# Reading a nanobody's interface with ribosomal protein L30e

The starting design is a nanobody set against archaeal L30e, a protein of the 50S ribosomal subunit.

Target: MPIRLTRFHTPEERAVIERISQEVSVVKETGEIVYGAESTIQALQTETAQIVLITRYGKREIINKLKYLCKLSDTPFFMFPGDVRELGEACDRSHGISALAVLNPGSSDILKLNQGEDIESR

Starting binder: EVQLVESGGGLVQAGGSLRLSCVASGITQPLALAAWYRQPPGNERDWVATIFAGTKYYADSVKGRFTVSRDNAKNTLYLQMNSLEPEDTATYYCWDFNYMIWGQGTLVTVSS

In silico complex, binder last:
């Protein structure tokens, strides 16, 4: 699934974006995601989110609130290195997305994004 | 409050080795997407190496000489620097992409 990039990205940023797009695609087919800042906040407040993705180019207030809620609920988060349009395209959606919550990873490795050297390359 | 603190810098002869450490405190998850940058005297901050999901990326100028790694049990990111050259002289910084923070830096000076 090719992602149209609207910003300059370093090679490692592109690799991260592409890997996230791959994992989100698997979650969409075999798991459960909610999209958008409000739905993500709700998922964090009800403790149903297993990992949260947040754009690094969104509003700082929203980013800080989401990171705070993740800390309070011991929910992992990952800062997506693209803008709202690029995250939306990674999710195969027609509009920008500032954040999403994965409720069920399905058969994806999305929960491994924040685990470091324990994750093998695909 | 999340903090990154670099250490291990110093004066080393060309051809020598150093291992830099970046210790994270106040974190709630491992440093899954993190990088080393360096700033040579009088120059801009340059990318050195990145570690993501078990994959490691290096700038061309350091490939084969530098190795990035991490120890999640110690919340520490490492940069092993071998075959150091005078051009490697810089203040080295760690950066975490998820917490969006820099360390304060550690100075490496490589003499000929």
């Amino acid at each position: 699934m090719p992602i149209r990039l609207t910003r300059f990205h370093t090679p490692e940023e592109r690799a991260v974006i592409e890997r996230i797009s791959q994992e989100v695609s698997v979650v969409k087919e075999t798991g459960e995601i909610v999209y958008g800042a409000e739905s993500t906040i709700q998922a964090l407040q009800t403790e149903t989110a297993q990992i949260v993705l947040i754009t690094r180019y969104g509003k700082r207030e929203i980013i800080n609130k989401l990171k705070y809620l993740c800390k309070l609920s011991d929910t992992p988060f990952f800062m997506f290195p693209g803008d709202v349009r690029e995250l939306g395209e990674a999710c195969d959606r027609s509009h920008g997305i500032s954040a999403l919550a994965v409720l069920n990873p399905g058969s994806s490795d999305i929960l491994k994004l924040n685990q470091g050297e324990d994750i093998e390359s695909r | 409050e999340v903090q990154l603190v670099e250490s291990g810098g110093g004066l080393v002869q060309a051809g020598g080795s150093l291992r830099l450490s970046c210790v994270a405190s106040g974190i709630t998850q491992p440093l899954a997407l993190a990088a080393w940058y360096r700033q040579p005297p009088g120059n801009e901050r340059d990318w050195v190496a990145t570690i993501f999901a078990g994959t490691k990326y290096y700038a061309d100028s350091v490939k084969g000489r530098f190795t990035v790694s991490r120890d999640n049990a110690k919340n520490t990111l490492y940069l092993q620097m071998n075959s150091l050259e005078p051009e490697d002289t810089a203040t080295y910084y760690c950066w975490d992409f998820n917490y969006m923070i820099w360390g304060q830096g550690t100075l490496v000076t490589v003499s000929s």

Numbering runs sequentially along each chain, with no antibody scheme. The binder's L33 and F52 rest on the target's helical V16 and strand residue F78, while binder Y57 lies against target E12 and A15. Binder Q29, N98 and Y99 meet the target strand from F77 to M79, and binder A32, R70 and N72 reach target residues N114 to G116.

All structures are computed, and each effect comes from comparing predicted interfaces, not from measurement. Every mutant alters the binder and is compared with the baseline, the best design so far.

## 1. Positions 32 and 98

Q: Are A to R at position 32 and N to T at position 98 tolerated without loss of affinity?

A: No, predicted affinity falls sharply. A32 in CDR1 sits against target N114, and N98 in CDR3 hydrogen-bonds to target K67 and the M79 backbone. The mutant has no reliable pose. Long arginine may crowd its site, or branched threonine may disturb those bonds.

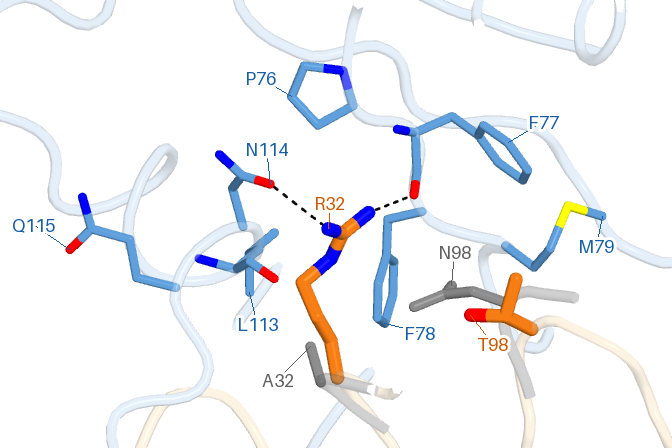
A to R at position 32 and N to T at position 98 near target F78, M79 and N114, with old side chains gray, new ones orange and target residues blue. These views use one predicted model apiece and draw its polar contacts as dashes; the text follows the consensus of the predictions, so the two can differ.

## 2. Positions 57 and 97

Q: Can you assess whether Y to G at position 57 and F to V at position 97 damage binding?

A: They do; predicted binding suffers badly. Glycine removes the CDR2 ring covering target E12 and A15, while valine shrinks a CDR3 residue that only grazes target E13 and M79. No dependable pose emerges, perhaps because too much surface is gone.

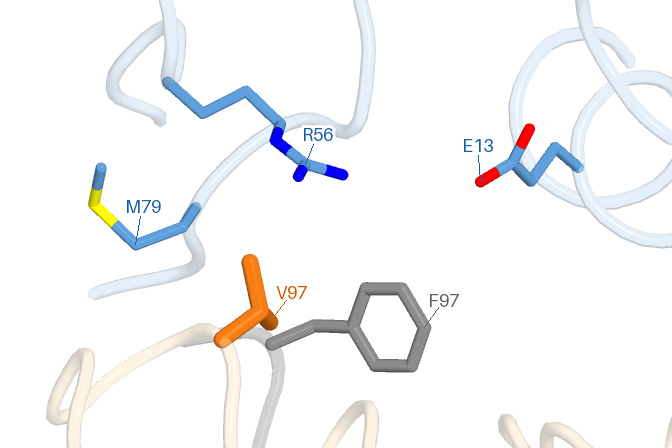
F to V at position 97, with target E13, R56 and M79.

## 3. Positions 57 and 97

Q: Could you tell me whether Y to H at position 57 and F to L at position 97 damage the interface?

A: Yes, modelled binding is far weaker, and the placement is uncertain. Histidine offers target E12 and A15 a smaller, more polar ring, and leucine gives up the flat face at 97. Either could be responsible.

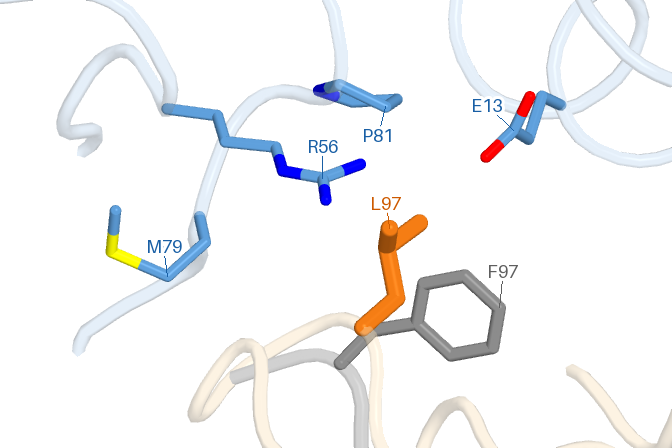
F to L at position 97, with target E13, R56, M79 and P81.

## 4. Positions 97 and 99

Q: Are F to L at position 97 and Y to K at position 99 tolerated?

A: No, much of the predicted affinity is lost, with no trustworthy pose. Y99 in CDR3 lies against target F77, and a flexible, charged lysine is probably a poor stand-in for that ring, though leucine may contribute.

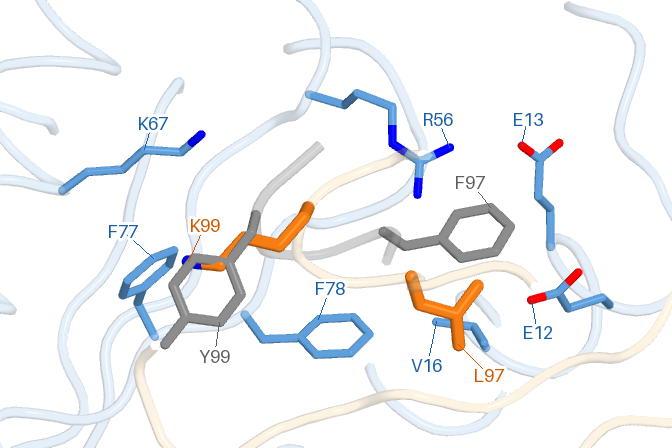
F to L at position 97 and Y to K at position 99, with target E13, R56, K67 and F77.

## 5. Positions 52 and 99

Q: Do F to Y at position 52 and Y to R at position 99 damage binding?

A: They do; computed binding drops steeply and the pose is unresolved. F52 in CDR2 nestles among target V16, R19, F78 and L113, a largely greasy patch where a hydroxyl may lack a partner. Arginine also removes the ring beside target F77.

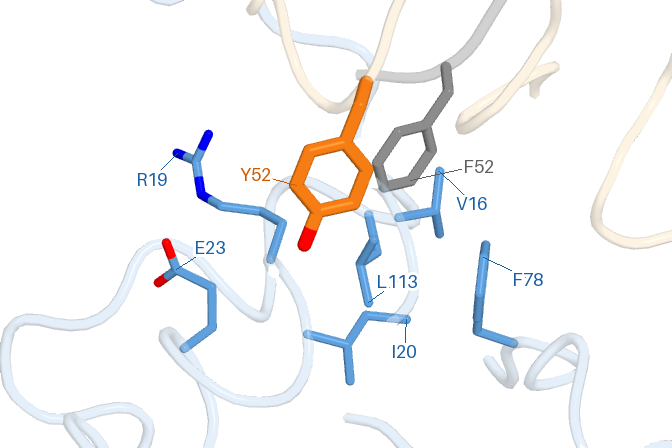
F to Y at position 52, with target V16, R19, F78 and L113.

## 6. Positions 33 and 97

Q: Would you say L to E at position 33 and F to W at position 97 harm the interface?

A: Yes, binding is expected to suffer greatly. L33 in CDR1 touches target V16 and F78, where burying a carboxylate should be costly. With no firm pose, the role of the larger ring at 97 is unknown.

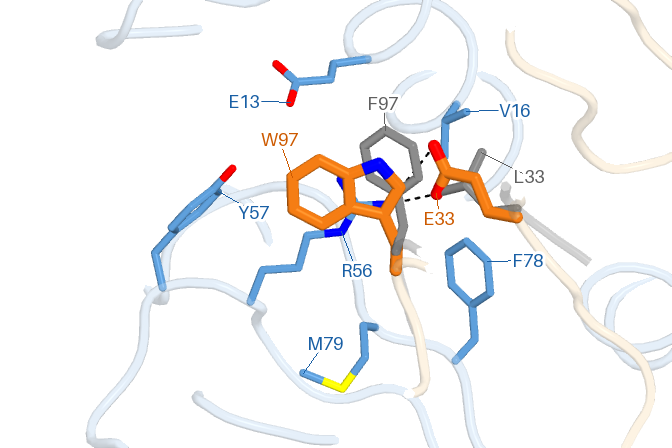
L to E at position 33 and F to W at position 97, with target E13, V16, F78 and M79.

## 7. Positions 52 and 57

Q: Does affinity survive F to H at position 52 and Y to K at position 57?

A: No, predicted affinity plunges and the binder cannot be placed reliably. Both CDR2 rings give way to more polar side chains. Lysine might pair with target E12, but any such attraction seems insufficient to replace the packing.

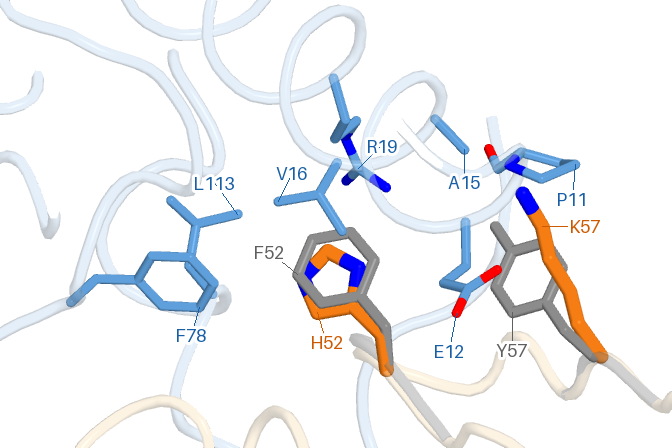
F to H at position 52 and Y to K at position 57, overlaid on the baseline's pose, with target E12, A15, V16 and F78.

## 8. Positions 28 and 97

Q: Can you judge whether T to L at position 28 and F to I at position 97 damage binding?

A: They do; predicted binding suffers. In CDR1, T28 only brushes target K71, whereas leucine rests on K71 and F77. I97 meets target P81, and binder N98 gains packing and a hydrogen bond with target F77. These added contacts do not explain the loss.

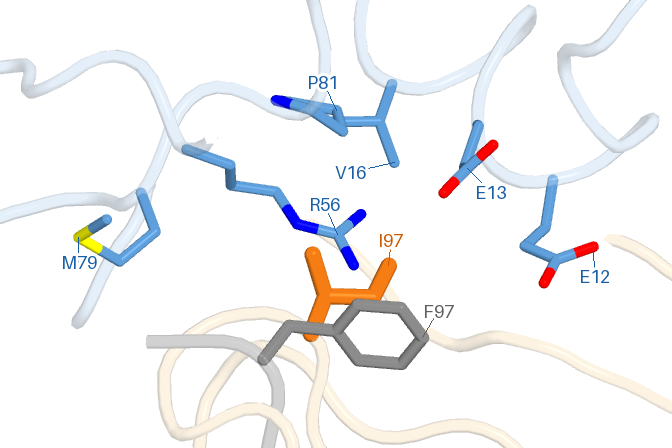
F to I at position 97, with target E13, R56, M79 and P81.

## 9. Positions 29 and 51

Q: Can you tell whether Q to W at position 29 and I to K at position 51 hurt the interface?

A: Yes, modelled binding is much poorer, without a settled pose. Q29 hydrogen-bonds to target N114 and the F77 backbone, a bridge tryptophan is unlikely to reproduce. I51 hardly reaches target E117, so lysine there might instead unsettle CDR2.

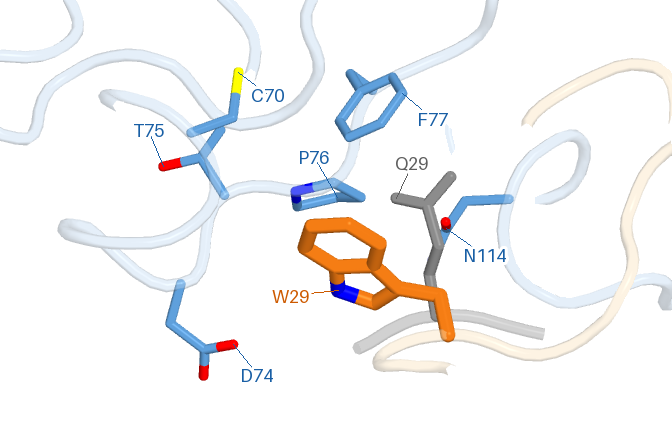
Q to W at position 29, with target P76, F77 and N114.

## 10. Positions 28 and 52

Q: Are T to I at position 28 and F to Y at position 52 tolerated?

A: No, predicted affinity falls a long way, and the pose is doubtful. T28 is peripheral, while F52 sits in the target's hydrophobic patch. A second loss with tyrosine casts suspicion on its hydroxyl without isolating it.

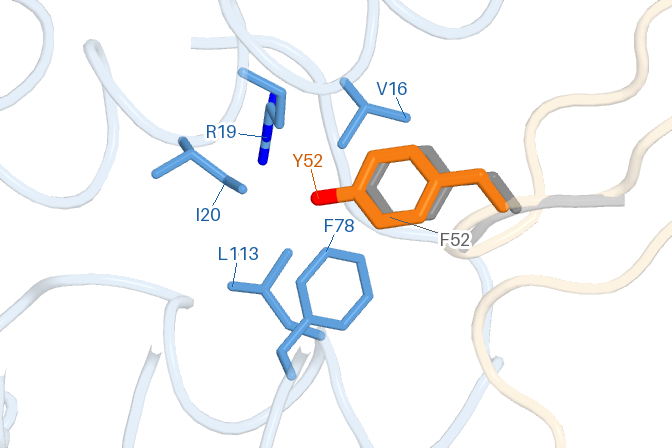
F to Y at position 52, with target V16, I20, F78 and L113.

## 11. Positions 54 and 97

Q: Do G to Y at position 54 and F to V at position 97 weaken binding?

A: They do, severely, in the prediction, which finds no convincing pose. G54 in CDR2 skims the target loop at G116, E117 and I119, where a rigid ring may not fit. Valine again shrinks position 97.

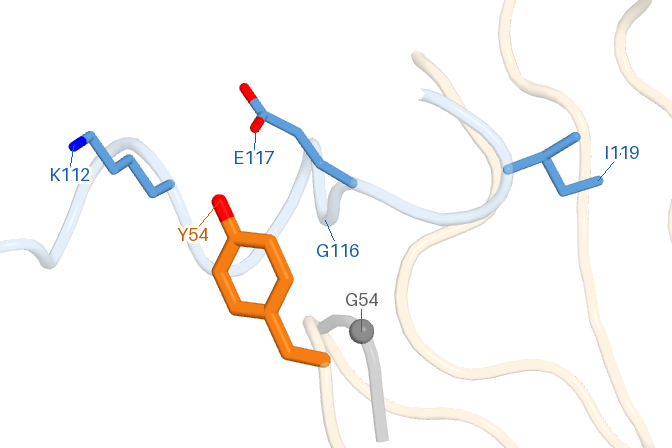
G to Y at position 54, with target G116, E117 and I119.

## 12. Positions 52 and 98

Q: Would you expect F to L at position 52 and N to S at position 98 to damage the interface?

A: Yes, computed binding suffers heavily and the placement is unclear. Leucine is greasy but may underfill the space by target V16 and L113. Serine may be too short to repeat N98's contacts with target F78 and M79.

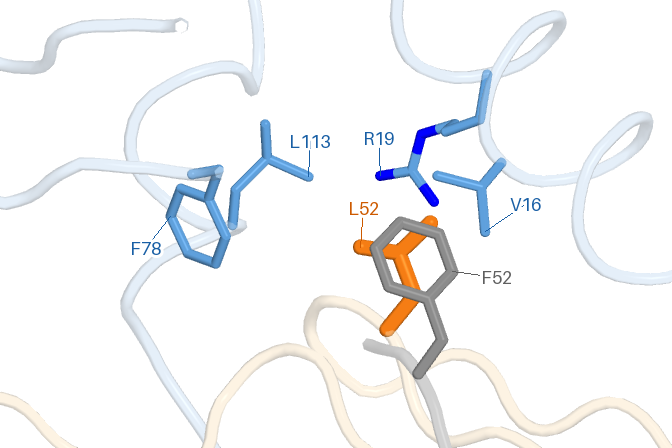
F to L at position 52, with target V16, R19, F78 and L113.

## 13. Positions 32 and 54

Q: Are A to I at position 32 and G to Y at position 54 accepted without loss of affinity?

A: No, predicted affinity is lost. Both substitutions enlarge tiny residues facing the target stretch from N114 to I119. Crowding is plausible, but there is no secure pose to confirm it.

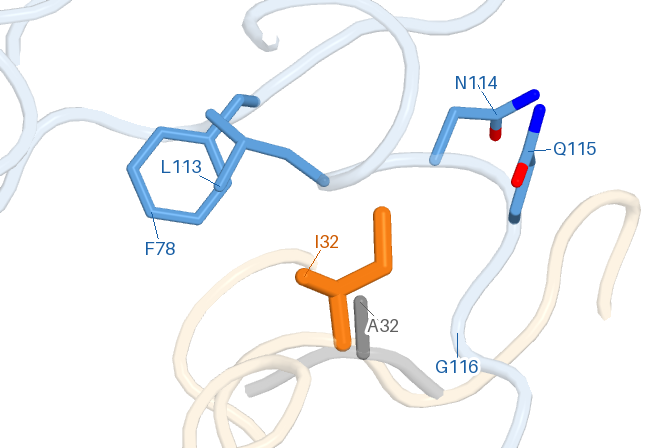
A to I at position 32, with target F78, L113 and N114.

## 14. Positions 29 and 97

Q: Can you assess whether Q to E at position 29 and F to W at position 97 damage binding?

A: They do; modelled binding declines, with an uncertain pose. Glutamate keeps glutamine's shape but lacks its hydrogen-bond donor, which may matter beside target F77 and N114. Tryptophan's share cannot be separated.

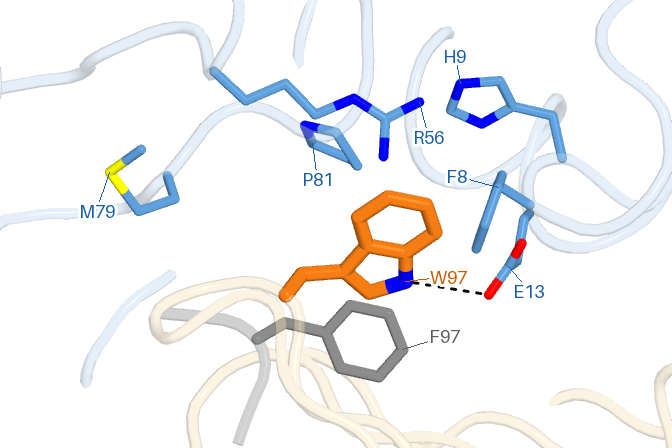
F to W at position 97, with target F8, E13, R56 and M79.

## 15. Positions 50 and 54

Q: Could you tell me whether T to R at position 50 and G to Y at position 54 harm the interface?

A: Yes, predicted binding is far worse, and no credible pose forms. T50 in CDR2 lightly touches target E12. Arginine offers a complementary charge, but its bulk, or tyrosine's, may outweigh that.

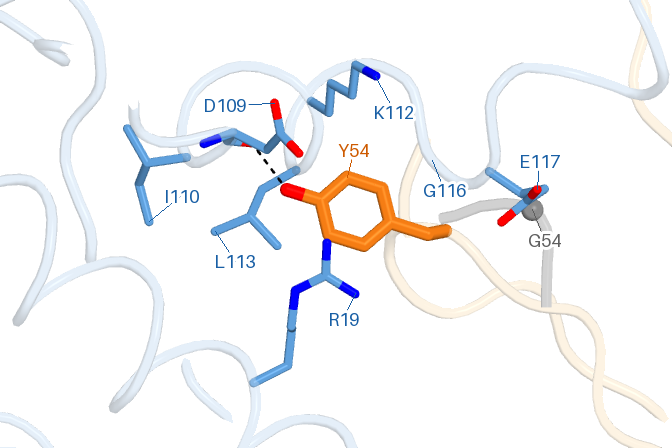
G to Y at position 54, with target L113, G116 and E117.

## 16. Positions 57 and 99

Q: Are Y to F at position 57 and Y to F at position 99 tolerated?

A: Yes, and predicted affinity even improves. F57 still covers target E12 and A15, and F99 still meets target F77, although binder Q29 loses its bond to target N114. The contacts do not explain the gain; perhaps the rings bury more easily without hydroxyls. This mutant becomes the baseline.

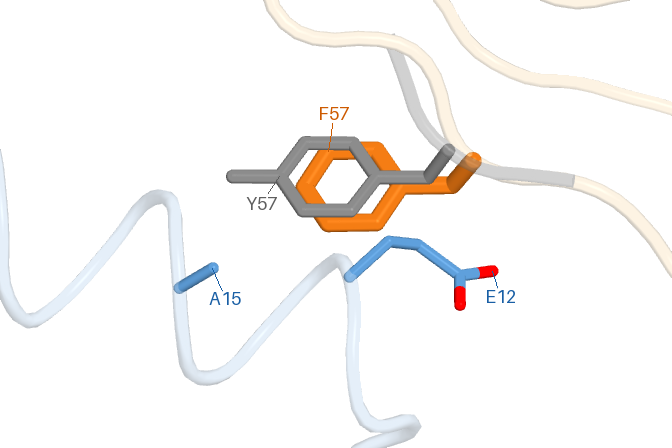
Y to F at position 57, with target E12 and A15.

## 17. Positions 57 and 99

Q: Do F to Y at position 57 and F to D at position 99 damage binding?

A: They do; computed binding suffers. Y57 keeps target A15 but loses E12, and D99 has no lasting contact where phenylalanine met target F77. Binder P30 also leaves target Q115, while binder N98 gains a bond to the F77 backbone. Lost packing probably dominates, and the baseline keeps both phenylalanines.

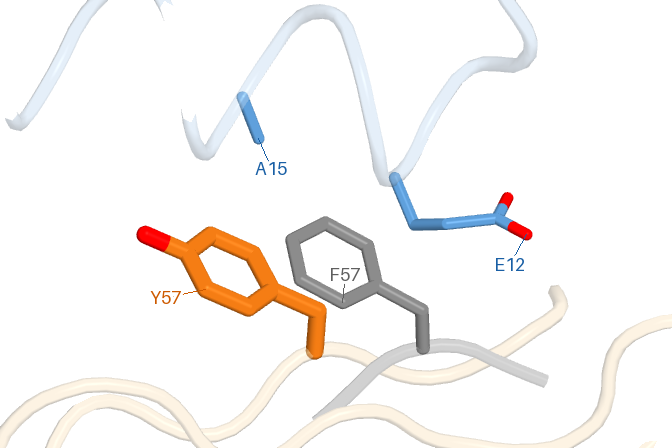
F to Y at position 57, with target E12 and A15.

## 18. Positions 97 and 100

Q: Would you say F to Y at position 97 and M to E at position 100 damage the interface?

A: No, they are predicted to benefit binding. F97 only grazes target R56 and M79, but tyrosine lies against R56. M100 in CDR3 scarcely meets target K67 and M79, whereas glutamate forms salt bridges with the helical R60 and K67. Binder A32 also gains target F78. Charge pairing plausibly helps, though neither substitution is isolated, and both join the baseline.

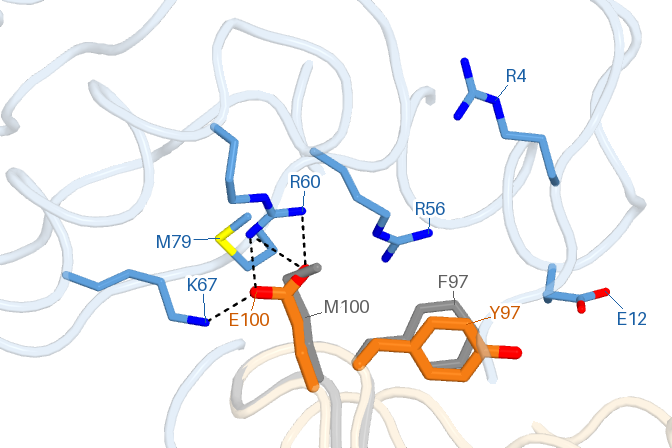
F to Y at position 97 and M to E at position 100, with target R56, R60, K67 and M79.

## 19. Positions 51 and 54

Q: Are I to V at position 51 and G to Q at position 54 tolerated?

A: Yes, and predicted affinity rises. Both original residues just brush target D118. V51 makes no persistent contact, but Q54 lies against D118 and hydrogen-bonds to it through the backbone. Flexible glutamine may fit where tyrosine might not.

The pose also shifts. Binder L33 trades target V16 for F8, framework Y37 engages target L5, and binder W47 and T50 leave target E12. The gain may therefore be spread widely. Both substitutions are kept.

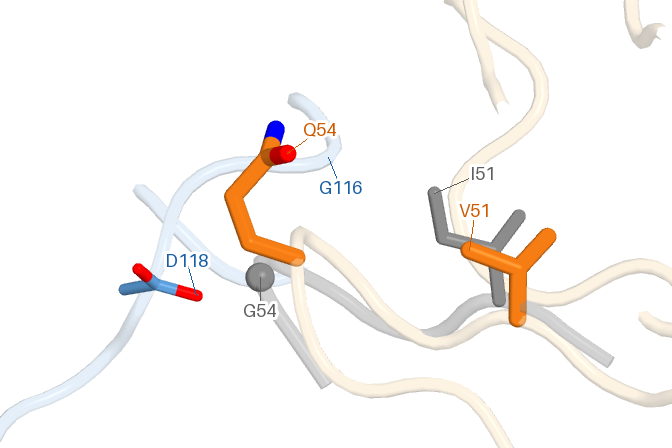
I to V at position 51 and G to Q at position 54, with target G116 and D118.

## What the target wants

The best design is mutant 19, which carries V51, Q54, F57, Y97, F99 and E100. Its interface is confidently modelled, and its predicted binding is far better than the start's.

Final binder: EVQLVESGGGLVQAGGSLRLSCVASGITQPLALAAWYRQPPGNERDWVATVFAQTKFYADSVKGRFTVSRDNAKNTLYLQMNSLEPEDTATYYCWDYNFEIWGQGTLVTVSS

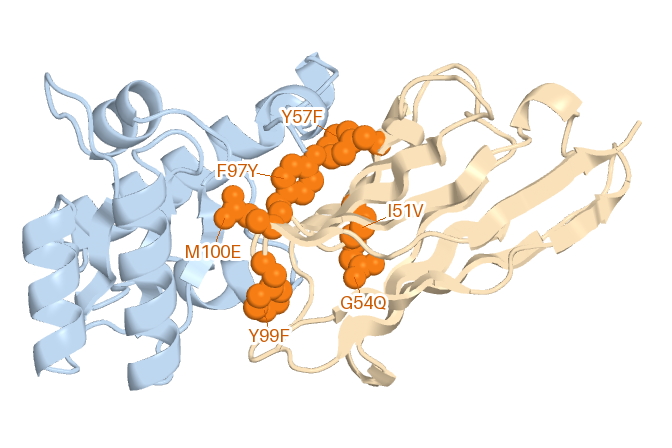
The whole final complex, with the target pale blue, the binder pale orange and side chains that differ from the start as orange spheres.

The predictions favor a nonpolar centre: binder F52 against target V16, I20, F78 and L113, with L33 and a small A32 also on target F78. Phenylalanine suits position 57, by target E12, E13 and V16, and position 99, by target F77. Tyrosine suits position 97, meeting target F8 and R56 and hydrogen-bonding to the T6 backbone.

Around that centre, they favor matched polar groups: binder Q29 and N98 bonding to the target strand's backbone, Q54 beside target D118, and acidic E100 facing target R60 and K67. Binder framework residues Y37, R45 and W102 add contacts with the target's N-terminal end.

Since every substitution is tested in a pair, the warnings are provisional. The predictions disfavor replacing F52, adding charge at 33, 51, 57 or 99, adding bulk at 32 or 50, placing tyrosine at 54, changing the amides at 29 and 98, and swapping the ring at 97 for an aliphatic side chain or tryptophan.